The nanobody covered a patch of a DUF6292 domain-containing protein from Streptosporangiales where helices and loops met. A helix near the target's C-terminus presented nonpolar and aromatic side chains, a neighbouring loop offered leucines and exposed backbone, and charged and polar residues lay alongside.

The target sequence was: MAIRHVEPYTDEWLQQPISYVQQVVELLGDEVADWWEGPCDPRDATLRLTDGTALVWDEESGWRLGTFVSGGRGRHTELTGVRYLGHGLLPRPERVPSALQDARAGVGASSAWRPCYRSHRNCRDGFDVALDFYALA

The starting nanobody was: EVQLVESGGGLVQTGDSLRLSCAASGSNIEDYITAWFRQAPGKQRELVARVSDEARRKYADFAKVRFTISRDTAKQTVYLQMSSLRPEDTAVYYCAVLEDVDVYWGQGTQVTVSS

A model of the two together, with the target as the first chain:
């Protein structure tokens, strides 16, 4: 039960998903060549992988994999050949490496269909509380 | 649906140790991130420690040396071992489980550390 709401577009709000994404970066290790925050409508982040693909997380659809076309800090990433990893918005970071392998093989929970788990416009749906589990306090 | 019941809180003195327990039912806790939060009177609830698999644990800076989170999957129980307790550790401690974006809370257990 949360006792506060993080105000949208504040520094704290912008940083909340980064704590989650950073833990996925840690678990993927040397496979991640570079990573950055995207824009905030929706909040997203991009992990550029060493094989020319990228993983993108966003607060509406979770993780997706594809061939990197374009992107950079503060910009939405463009991919081709997109597959969504599945497993919701915040799959445990430890599960992401296996979900990535499933997406590469086109099996498991992976899908070419974009899920819509939540709208980024719904700033009072309790998502902040879930993100607090990943705080690096 | 996951249900959580904390126990092990109480009144202790500065320097004492205390182990909190959180019994989980309704799901396999290995499939979720589990955590302890605390809330002191008049303060925001704050993350104390979390575990997302048996080998991967994270701690708040105030807890990093003095507290240990662990799980016993056979008993479906999460623990917080607290040592070298200080008056500023006085708070209600909550067990919590995260399933994707759904959070399940226990009722809390009071820890009071006297000077």
């Amino acid at each position: 039960m949360a006792i506060r709401h993080v105000e949208p577009y504040t520094d704290e709000w912008l940083q909340q998903p980064i704590s989650y994404v950073q833990q996925v970066v840690e678990l993927l290790g040397d496979e991640v060549a570079d990573w950055w925050e995207g824009p905030c409508d929706p909040r997203d982040a991009t992990l550029r992988l060493t094989d020319g693909t990228a993983l993108v997380w966003d607060e509406e659809s979770g993780w997706r994999l594809g061939t990197f076309v374009s992107g950079g800090r503060g910009r939405h990433t463009e991919l081709t050949g997109v597959r969504y990893l599945g497993h919701g918005l915040l799959p445990r970071p430890e599960r992401v490496p296996s979900a990535l392998q499933d997406a590469r093989a086109g099996v498991g929970a992976s899908s070419a269909w974009r899920p819509c788990y939540r709208s980024h416009r719904n700033c009072r749906d309790g998502f902040d509380v879930a993100l607090d589990f990943y705080a690096l306090a | 649906e996951v249900q959580l019941v904390e126990s092990g809180g109480g009144l202790v003195q500065t320097g004492d140790s205390l182990r909190l327990s959180c019994a989980a039912s309704g799901s396999n806790i290995e499939d979720y991130i589990t955590a302890w939060f605390r809330q002191a009177p008049g303060k925001q609830r704050e993350l104390v420690a979390r575990v997302s698999d048996e080998a991967r644990r994270k701690y708040a800076d105030f807890a990093k040396v003095r507290f240990t989170i662990s799980r016993d999957t056979a008993k479906q129980t999460v623990y917080l071992q607290m040592s070298s307790l200080r008056p500023e550790d006085t708070a209600v401690y909550y067990c919590a489980v995260l399933e994707d974006v759904d959070v399940y809370w226990g009722q809390g257990t009071q820890v009071t550390v006297s000077s």

Nothing was measured at the bench; all structures and effects on binding came from computation. Residues are numbered sequentially along each chain, without an antibody numbering scheme.

At the start, the binder's Ile33, Ala35, Phe37, Ala96, Leu98 and Val103 surrounded the target's Phe133. In CDR3, Asp100 and Val101 met the target loop at Leu89 and Leu90, while CDR2 made hydrogen bonds to the target's Gln23 and Glu94. Each mutant was made from the running best, initially this design, and compared with it.

With p.Ile33Ser + p.Ala35Leu, the binder was predicted to bind the target less readily. In CDR1, Ile33 had rested against the target's Phe133 and Tyr134, whereas serine only grazed Arg92 and Tyr134. Leu35 met Phe133 as alanine had. Lost nonpolar cover at one position or crowding at the other could have been responsible, and neither swap was kept.

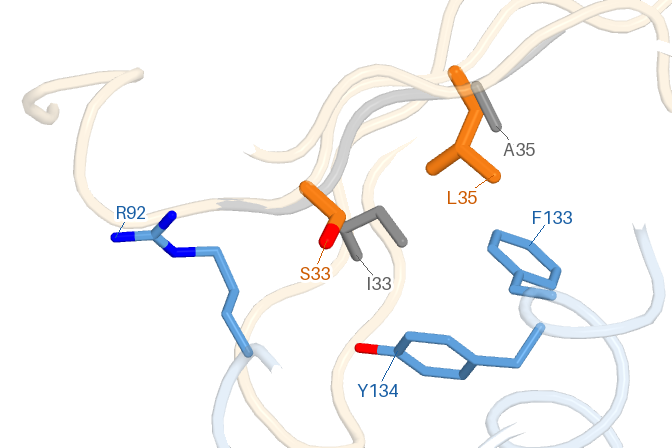
The swaps p.Ile33Ser + p.Ala35Leu near the target's Arg92, Phe133 and Tyr134, with old side chains gray, new ones orange and target residues blue. In every panel, a dashed line is a polar contact in that particular model; only those that persist from model to model count as bonds in the text.

The pair p.Glu30Phe + p.Leu98Phe was expected, relative to the running best, to be very detrimental to binding. In CDR1, Glu30 had brushed the target's Arg92, and phenylalanine found no lasting partner. In CDR3, Phe98 reached the same target residues as leucine: Ala130, Phe133 and Tyr134. A rigid ring may have fitted poorly there, but the contacts did not single out either swap.

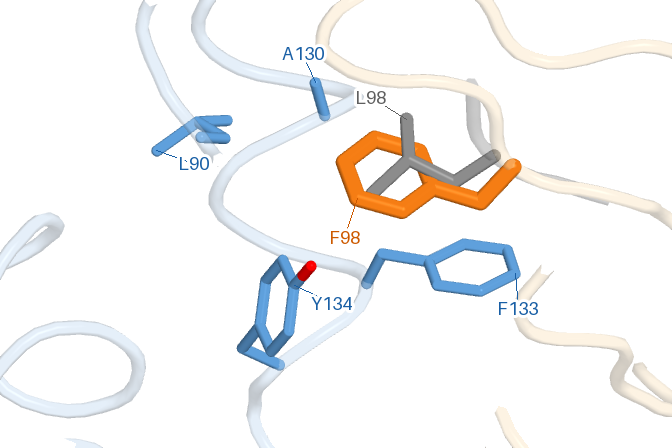
The swap p.Leu98Phe beside the target's Leu90, Ala130, Phe133 and Tyr134.

Compared with the running best, p.Ala96Trp was predicted to reduce affinity greatly. Ala96, at the base of CDR3, had touched the target's Phe133 with its methyl group. With tryptophan, the binder could not be placed reliably on the target, which suggested that an indole was too large for the space.

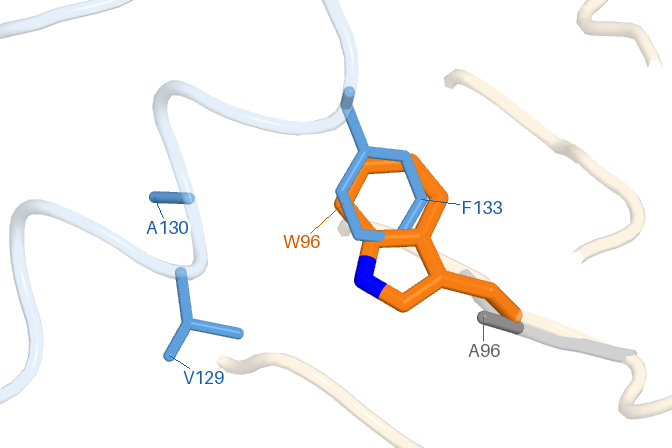
The swap p.Ala96Trp, overlaid on the earlier pose, with the target's Val129, Ala130 and Phe133.

The p.Ala96Val variant was modelled as binding much less strongly. Valine still touched the target's Phe133, so no missing contact explained the result. Taken with the tryptophan mutant, it suggested that even two extra methyl groups were hard to accommodate beneath this ring.

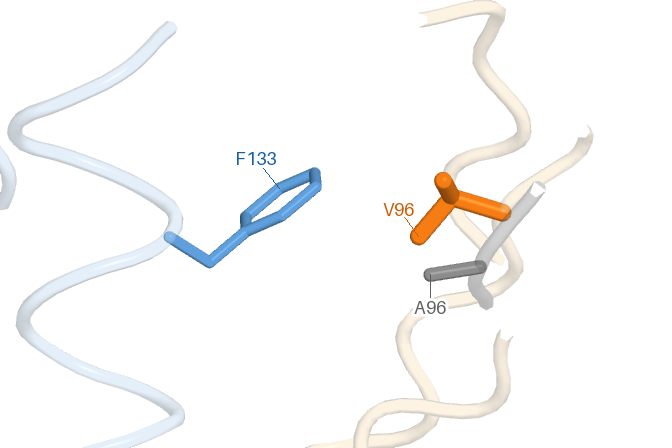
The swap p.Ala96Val against the target's Phe133.

Carrying p.Ile33Glu + p.Ser52Asp, the binder was expected to engage the target less readily. Glu33 stayed against the target's Phe133 but left Tyr134. In CDR2, Ser52 had hydrogen-bonded to the target's Glu94, and aspartate brought a like charge close to it instead. The binder's Asp53 gained a salt bridge to the target's Arg92, but Asp100 loosened its hold on the Leu89 loop. Repulsion and a carboxylate beside an aromatic ring were both plausible costs.

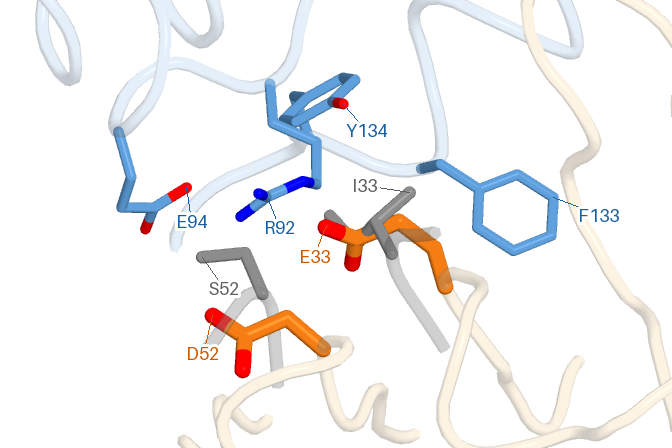
The swaps p.Ile33Glu + p.Ser52Asp among the target's Arg92, Glu94, Phe133 and Tyr134.

Relative to the running best, p.Arg50Tyr + p.Val97Arg was computed to be severely detrimental to binding. Arg50 in CDR2 had hydrogen-bonded to the target's Gln23 and the backbone of Phe133 while lying against Tyr134. Tyrosine kept the Gln23 bond and touched Phe133 and Leu136, but lost the backbone bond and the Tyr134 contact. Position 97 in CDR3 only skimmed Phe133 with either residue. Arginine's ability to bridge separate polar groups may have been missed, although the second swap could also have contributed.

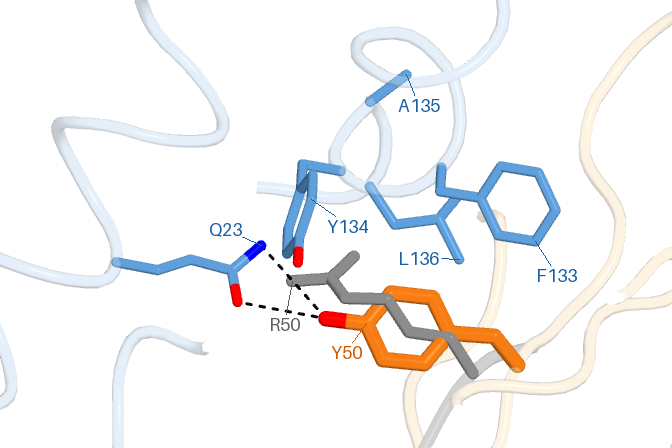
The swap p.Arg50Tyr with the target's Gln23, Phe133, Tyr134 and Leu136.

The swap p.Leu98Ile was predicted to enhance affinity over the running best. Isoleucine kept leucine's contacts with the target's Ala130 and Phe133 but gave up Tyr134, and the binder's Ile33 no longer leaned on Phe133. The contacts alone did not account for a gain; branching nearer the backbone may have suited the helix surface or steadied CDR3. This mutant became the running best.

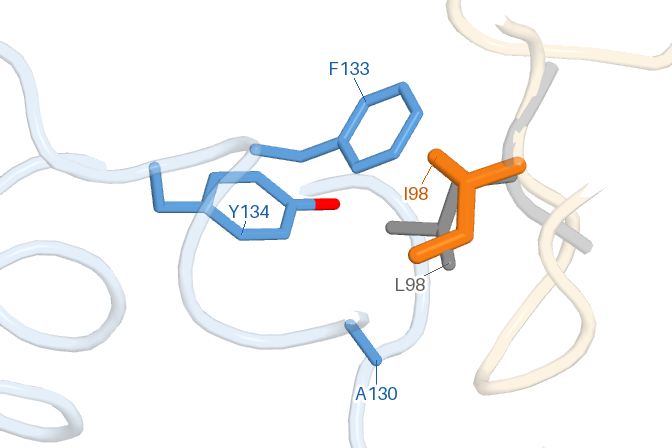
The swap p.Leu98Ile beside the target's Ala130, Phe133 and Tyr134.

The p.Ser52Leu variant was expected to bind less strongly. Serine's hydrogen bond to the target's Glu94 disappeared, and leucine made only glancing contact with Gln23, Glu94 and Tyr134. The binder's Arg50 gained backbone hydrogen bonds, but its framework residues Arg45 and Leu47 lost contacts. Like aspartate earlier, leucine had no hydroxyl to offer Glu94, so a small hydrogen-bond donor seemed to suit this position.

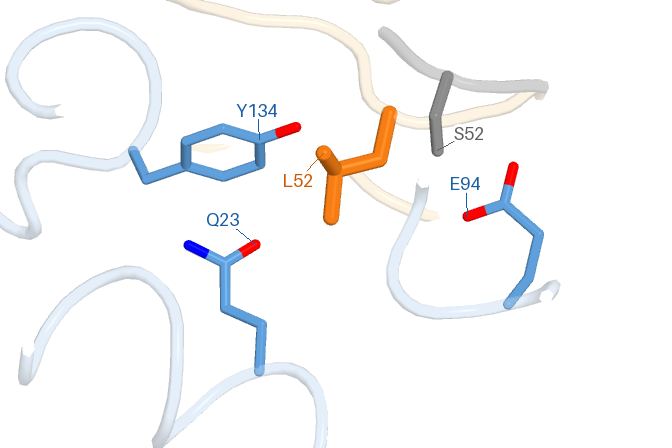
The swap p.Ser52Leu near the target's Gln23, Glu94 and Tyr134.

With p.Ile33Val, the binder was predicted to bind more readily. In the running best, Ile33 lay against the target's Arg92 and Tyr134; valine kept only Arg92. Meanwhile the binder's Arg56 gained a salt bridge to the target's Glu26, and Asp53 settled against Glu94. Trimming a methyl group may have let CDR2 seat better while preserving the nonpolar character that serine and glutamate had lacked. The swap was carried forward alongside Ile98.

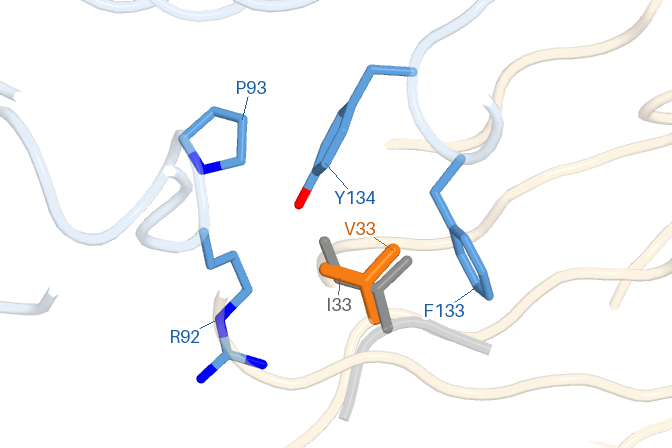
The swap p.Ile33Val with the target's Arg92, Pro93, Phe133 and Tyr134.

Relative to the running best, p.Glu30Asp was modelled as neutral for binding. By now position 30 was hydrogen-bonded to the target's Arg92 through the binder's backbone, and aspartate preserved that bond. A main-chain interaction would be expected to tolerate a shorter side chain of the same charge. Glu30 stayed.

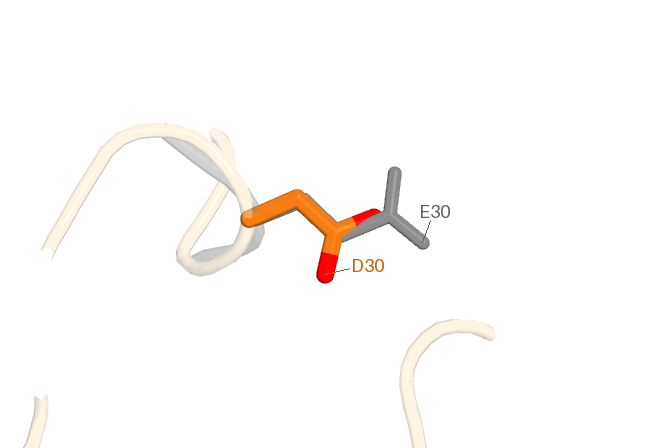
The swap p.Glu30Asp, with no target residue near enough to be drawn.

Compared with the running best, p.Asp100Phe was predicted to reduce affinity sharply. Asp100 had nestled against the target's Gly88 and hydrogen-bonded to the backbone of Leu89 and Leu90. The mutant yielded no trustworthy arrangement of the complex. A carboxylate can accept bonds from exposed backbone amides, whereas a phenyl ring would presumably cover them without satisfying them.

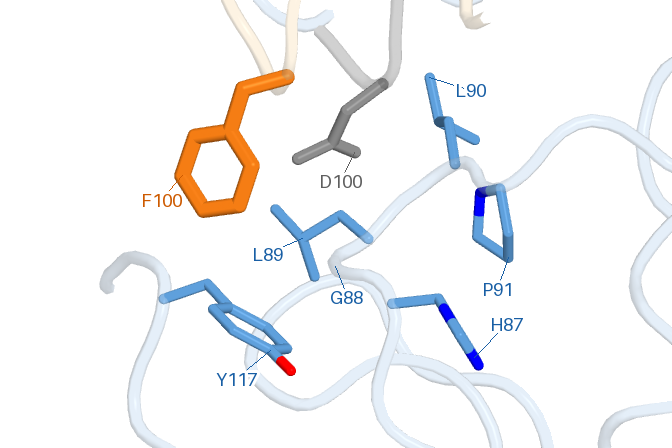
The swap p.Asp100Phe at the target loop from His87 to Pro91.

The p.Ala96Phe + p.Asp100Trp variant was computed to bind far less strongly. It replaced both the methyl group under the target's Phe133 and the carboxylate at the Leu89 loop, and its position on the target remained uncertain. The costs could not be separated, though an aromatic residue had already fared badly at each site alone.

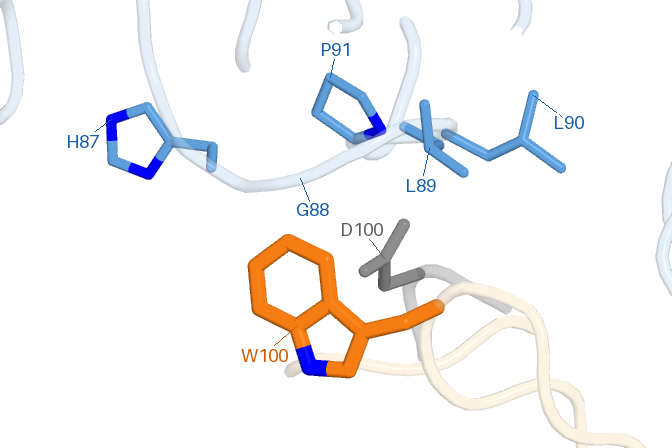
The swap p.Asp100Trp at the target loop from His87 to Pro91.

Given p.Asp100Gln, the binder was expected to bind less readily. Glutamine kept the contact with the target's Gly88 and the backbone bonds to Leu89 and Leu90, and added one to His87. Elsewhere, framework contacts shifted and the binder's Asp53 drew back from the target's Glu94. The milder penalty than with aromatics suggested that hydrogen bonding mattered, but that a short, charged acceptor served better than a longer, neutral one.

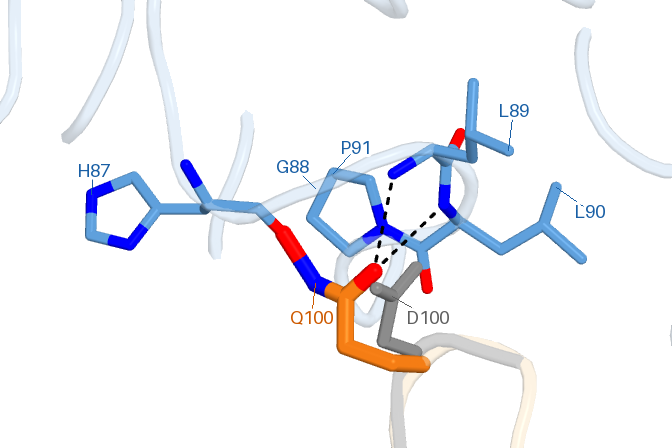
The swap p.Asp100Gln with the target's His87, Gly88, Leu89 and Leu90.

The swap p.Asp53Lys was modelled, relative to the running best, as highly detrimental to binding. Asp53 in CDR2 had sat close to the target's Glu94, an apparent charge mismatch. Lysine, however, lay against the target's Arg92 and so met another like charge. Despite some new contacts, the binder's Glu30 lost its bond to Arg92, and Arg56 lost the target's Gln23 and Glu26. Reversing the charge appeared to unsettle the surrounding polar network.

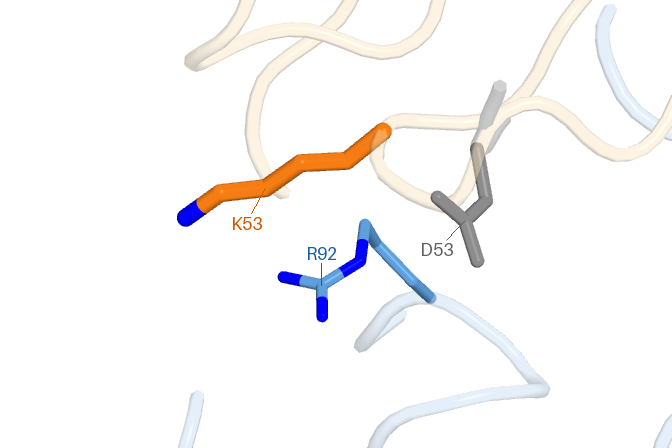
The swap p.Asp53Lys near the target's Arg92, with the earlier binder overlaid on the new pose.

Compared with the running best, p.Ala55Ile + p.Val103Ser was predicted to enhance affinity. Position 55 in CDR2 made no persistent target contact before or after. In CDR3, Val103 had touched the target's Val129, Ala130 and Phe133; serine kept only Phe133, which the framework's Trp105 now also reached. A smaller residue may have made room for that tryptophan, but an indirect effect of Ile55 could not be excluded. Both swaps entered the running best.

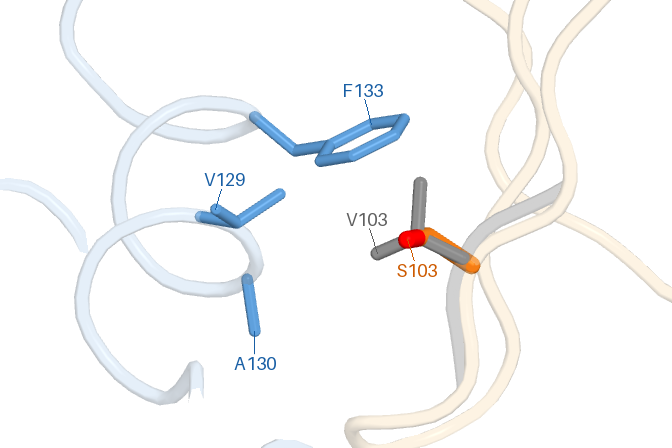
The swap p.Val103Ser beside the target's Val129, Ala130 and Phe133.

The p.Tyr32Trp + p.Asp53Trp variant was expected to bind less strongly. In CDR1, Trp32 lost tyrosine's faint contact with the target's Arg92. Trp53 removed the like charge near the target's Glu94 and lay against both Glu94 and Arg92. Backbone bonds from the binder's Glu30 and Ser52 to Arg92 vanished, while one from Asp31 appeared. Added bulk may have disturbed the bonding around that arginine, though neither swap was tested alone.

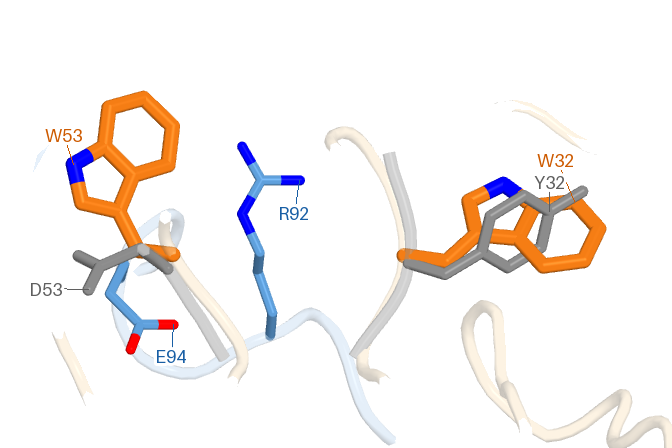
The swaps p.Tyr32Trp + p.Asp53Trp near the target's Arg92 and Glu94.

With p.Tyr59Phe, the binder was predicted to bind about as before. Tyr59 in CDR2 had only brushed the target's Leu136, and phenylalanine made no stable contact. The hydroxyl seemed to contribute little at this edge of the interface, and the running best was unchanged.

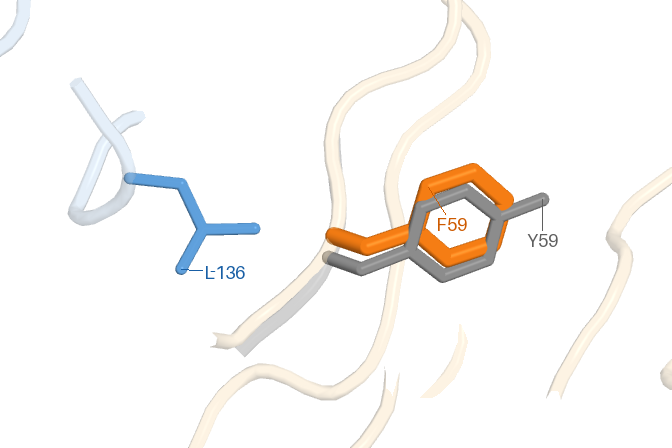
The swap p.Tyr59Phe near the target's Leu136.

Relative to the running best, p.Val101Pro was computed to be very detrimental to binding. Val101 had filled a nonpolar recess formed by the target's Leu89, Leu90, Phe127 and Ala130, and proline held none of these contacts. New salt bridges from the binder's Glu99 to the target's Arg92 and Arg95 did not compensate. Proline's constrained backbone may have reshaped the CDR3 tip and withdrawn it from the recess.

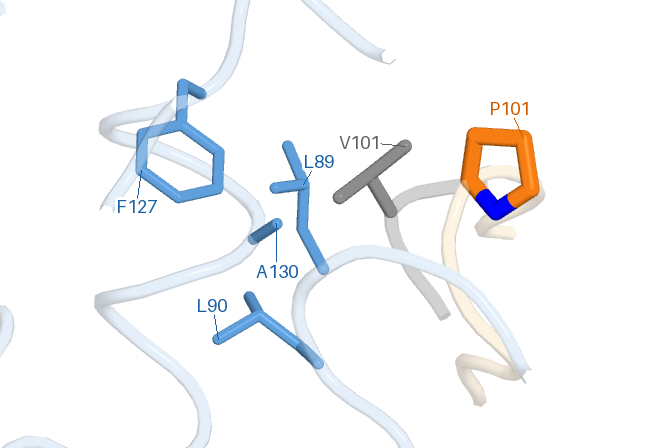
The swap p.Val101Pro with the target's Leu89, Leu90, Phe127 and Ala130.

The best design overall carried p.Ile33Val + p.Ala55Ile + p.Leu98Ile + p.Val103Ser. It was predicted to bind far better than the starting nanobody, with a confidently modelled interface.

Its sequence was: EVQLVESGGGLVQTGDSLRLSCAASGSNIEDYVTAWFRQAPGKQRELVARVSDEIRRKYADFAKVRFTISRDTAKQTVYLQMSSLRPEDTAVYYCAVIEDVDSYWGQGTQVTVSS

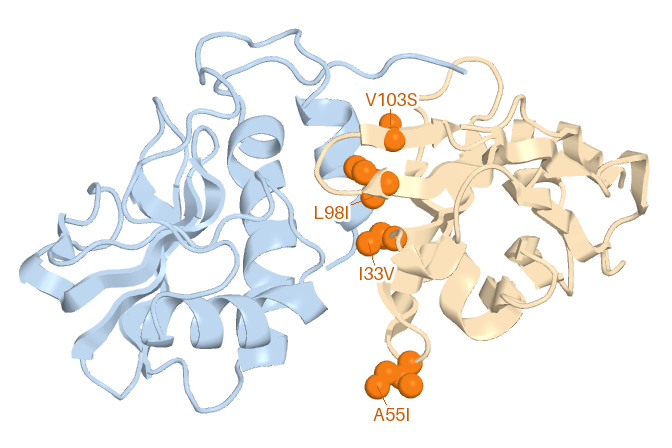
The final complex, with the target pale blue, the binder pale orange and side chains that differ from the start as orange spheres.

For this target, the predictions favored a close, uncrowded fit around its Phe133, supplied by the binder's Ala35, Phe37, Leu47, Ala96, Ile98, Ser103 and Trp105. Position 96 did best as alanine, with even valine costly, and position 98 as isoleucine. Nearby position 33 favored the compact, nonpolar valine. Serine at 103 was supported only together with isoleucine at 55. At the CDR3 tip, the predictions favored a short carboxylate at 100 for the backbone of the target's Leu89 and Leu90, and valine at 101 for the adjoining recess.

On the polar side, the favored binder kept Arg50 to reach the target's Gln23 and Phe133 backbone, a hydroxyl at 52 for Glu94, and aspartate at 53 despite its acidic neighbour. Its Arg56 and Lys58, never varied, paired with the target's Glu26, and Arg56 also with Glu94. Conservative swaps at binder positions 30 and 59 made little difference. The predictions argued against extra bulk at 96, aromatics at 100, proline at 101, leucine at 52, and a positive charge at 53 beside the target's Arg92.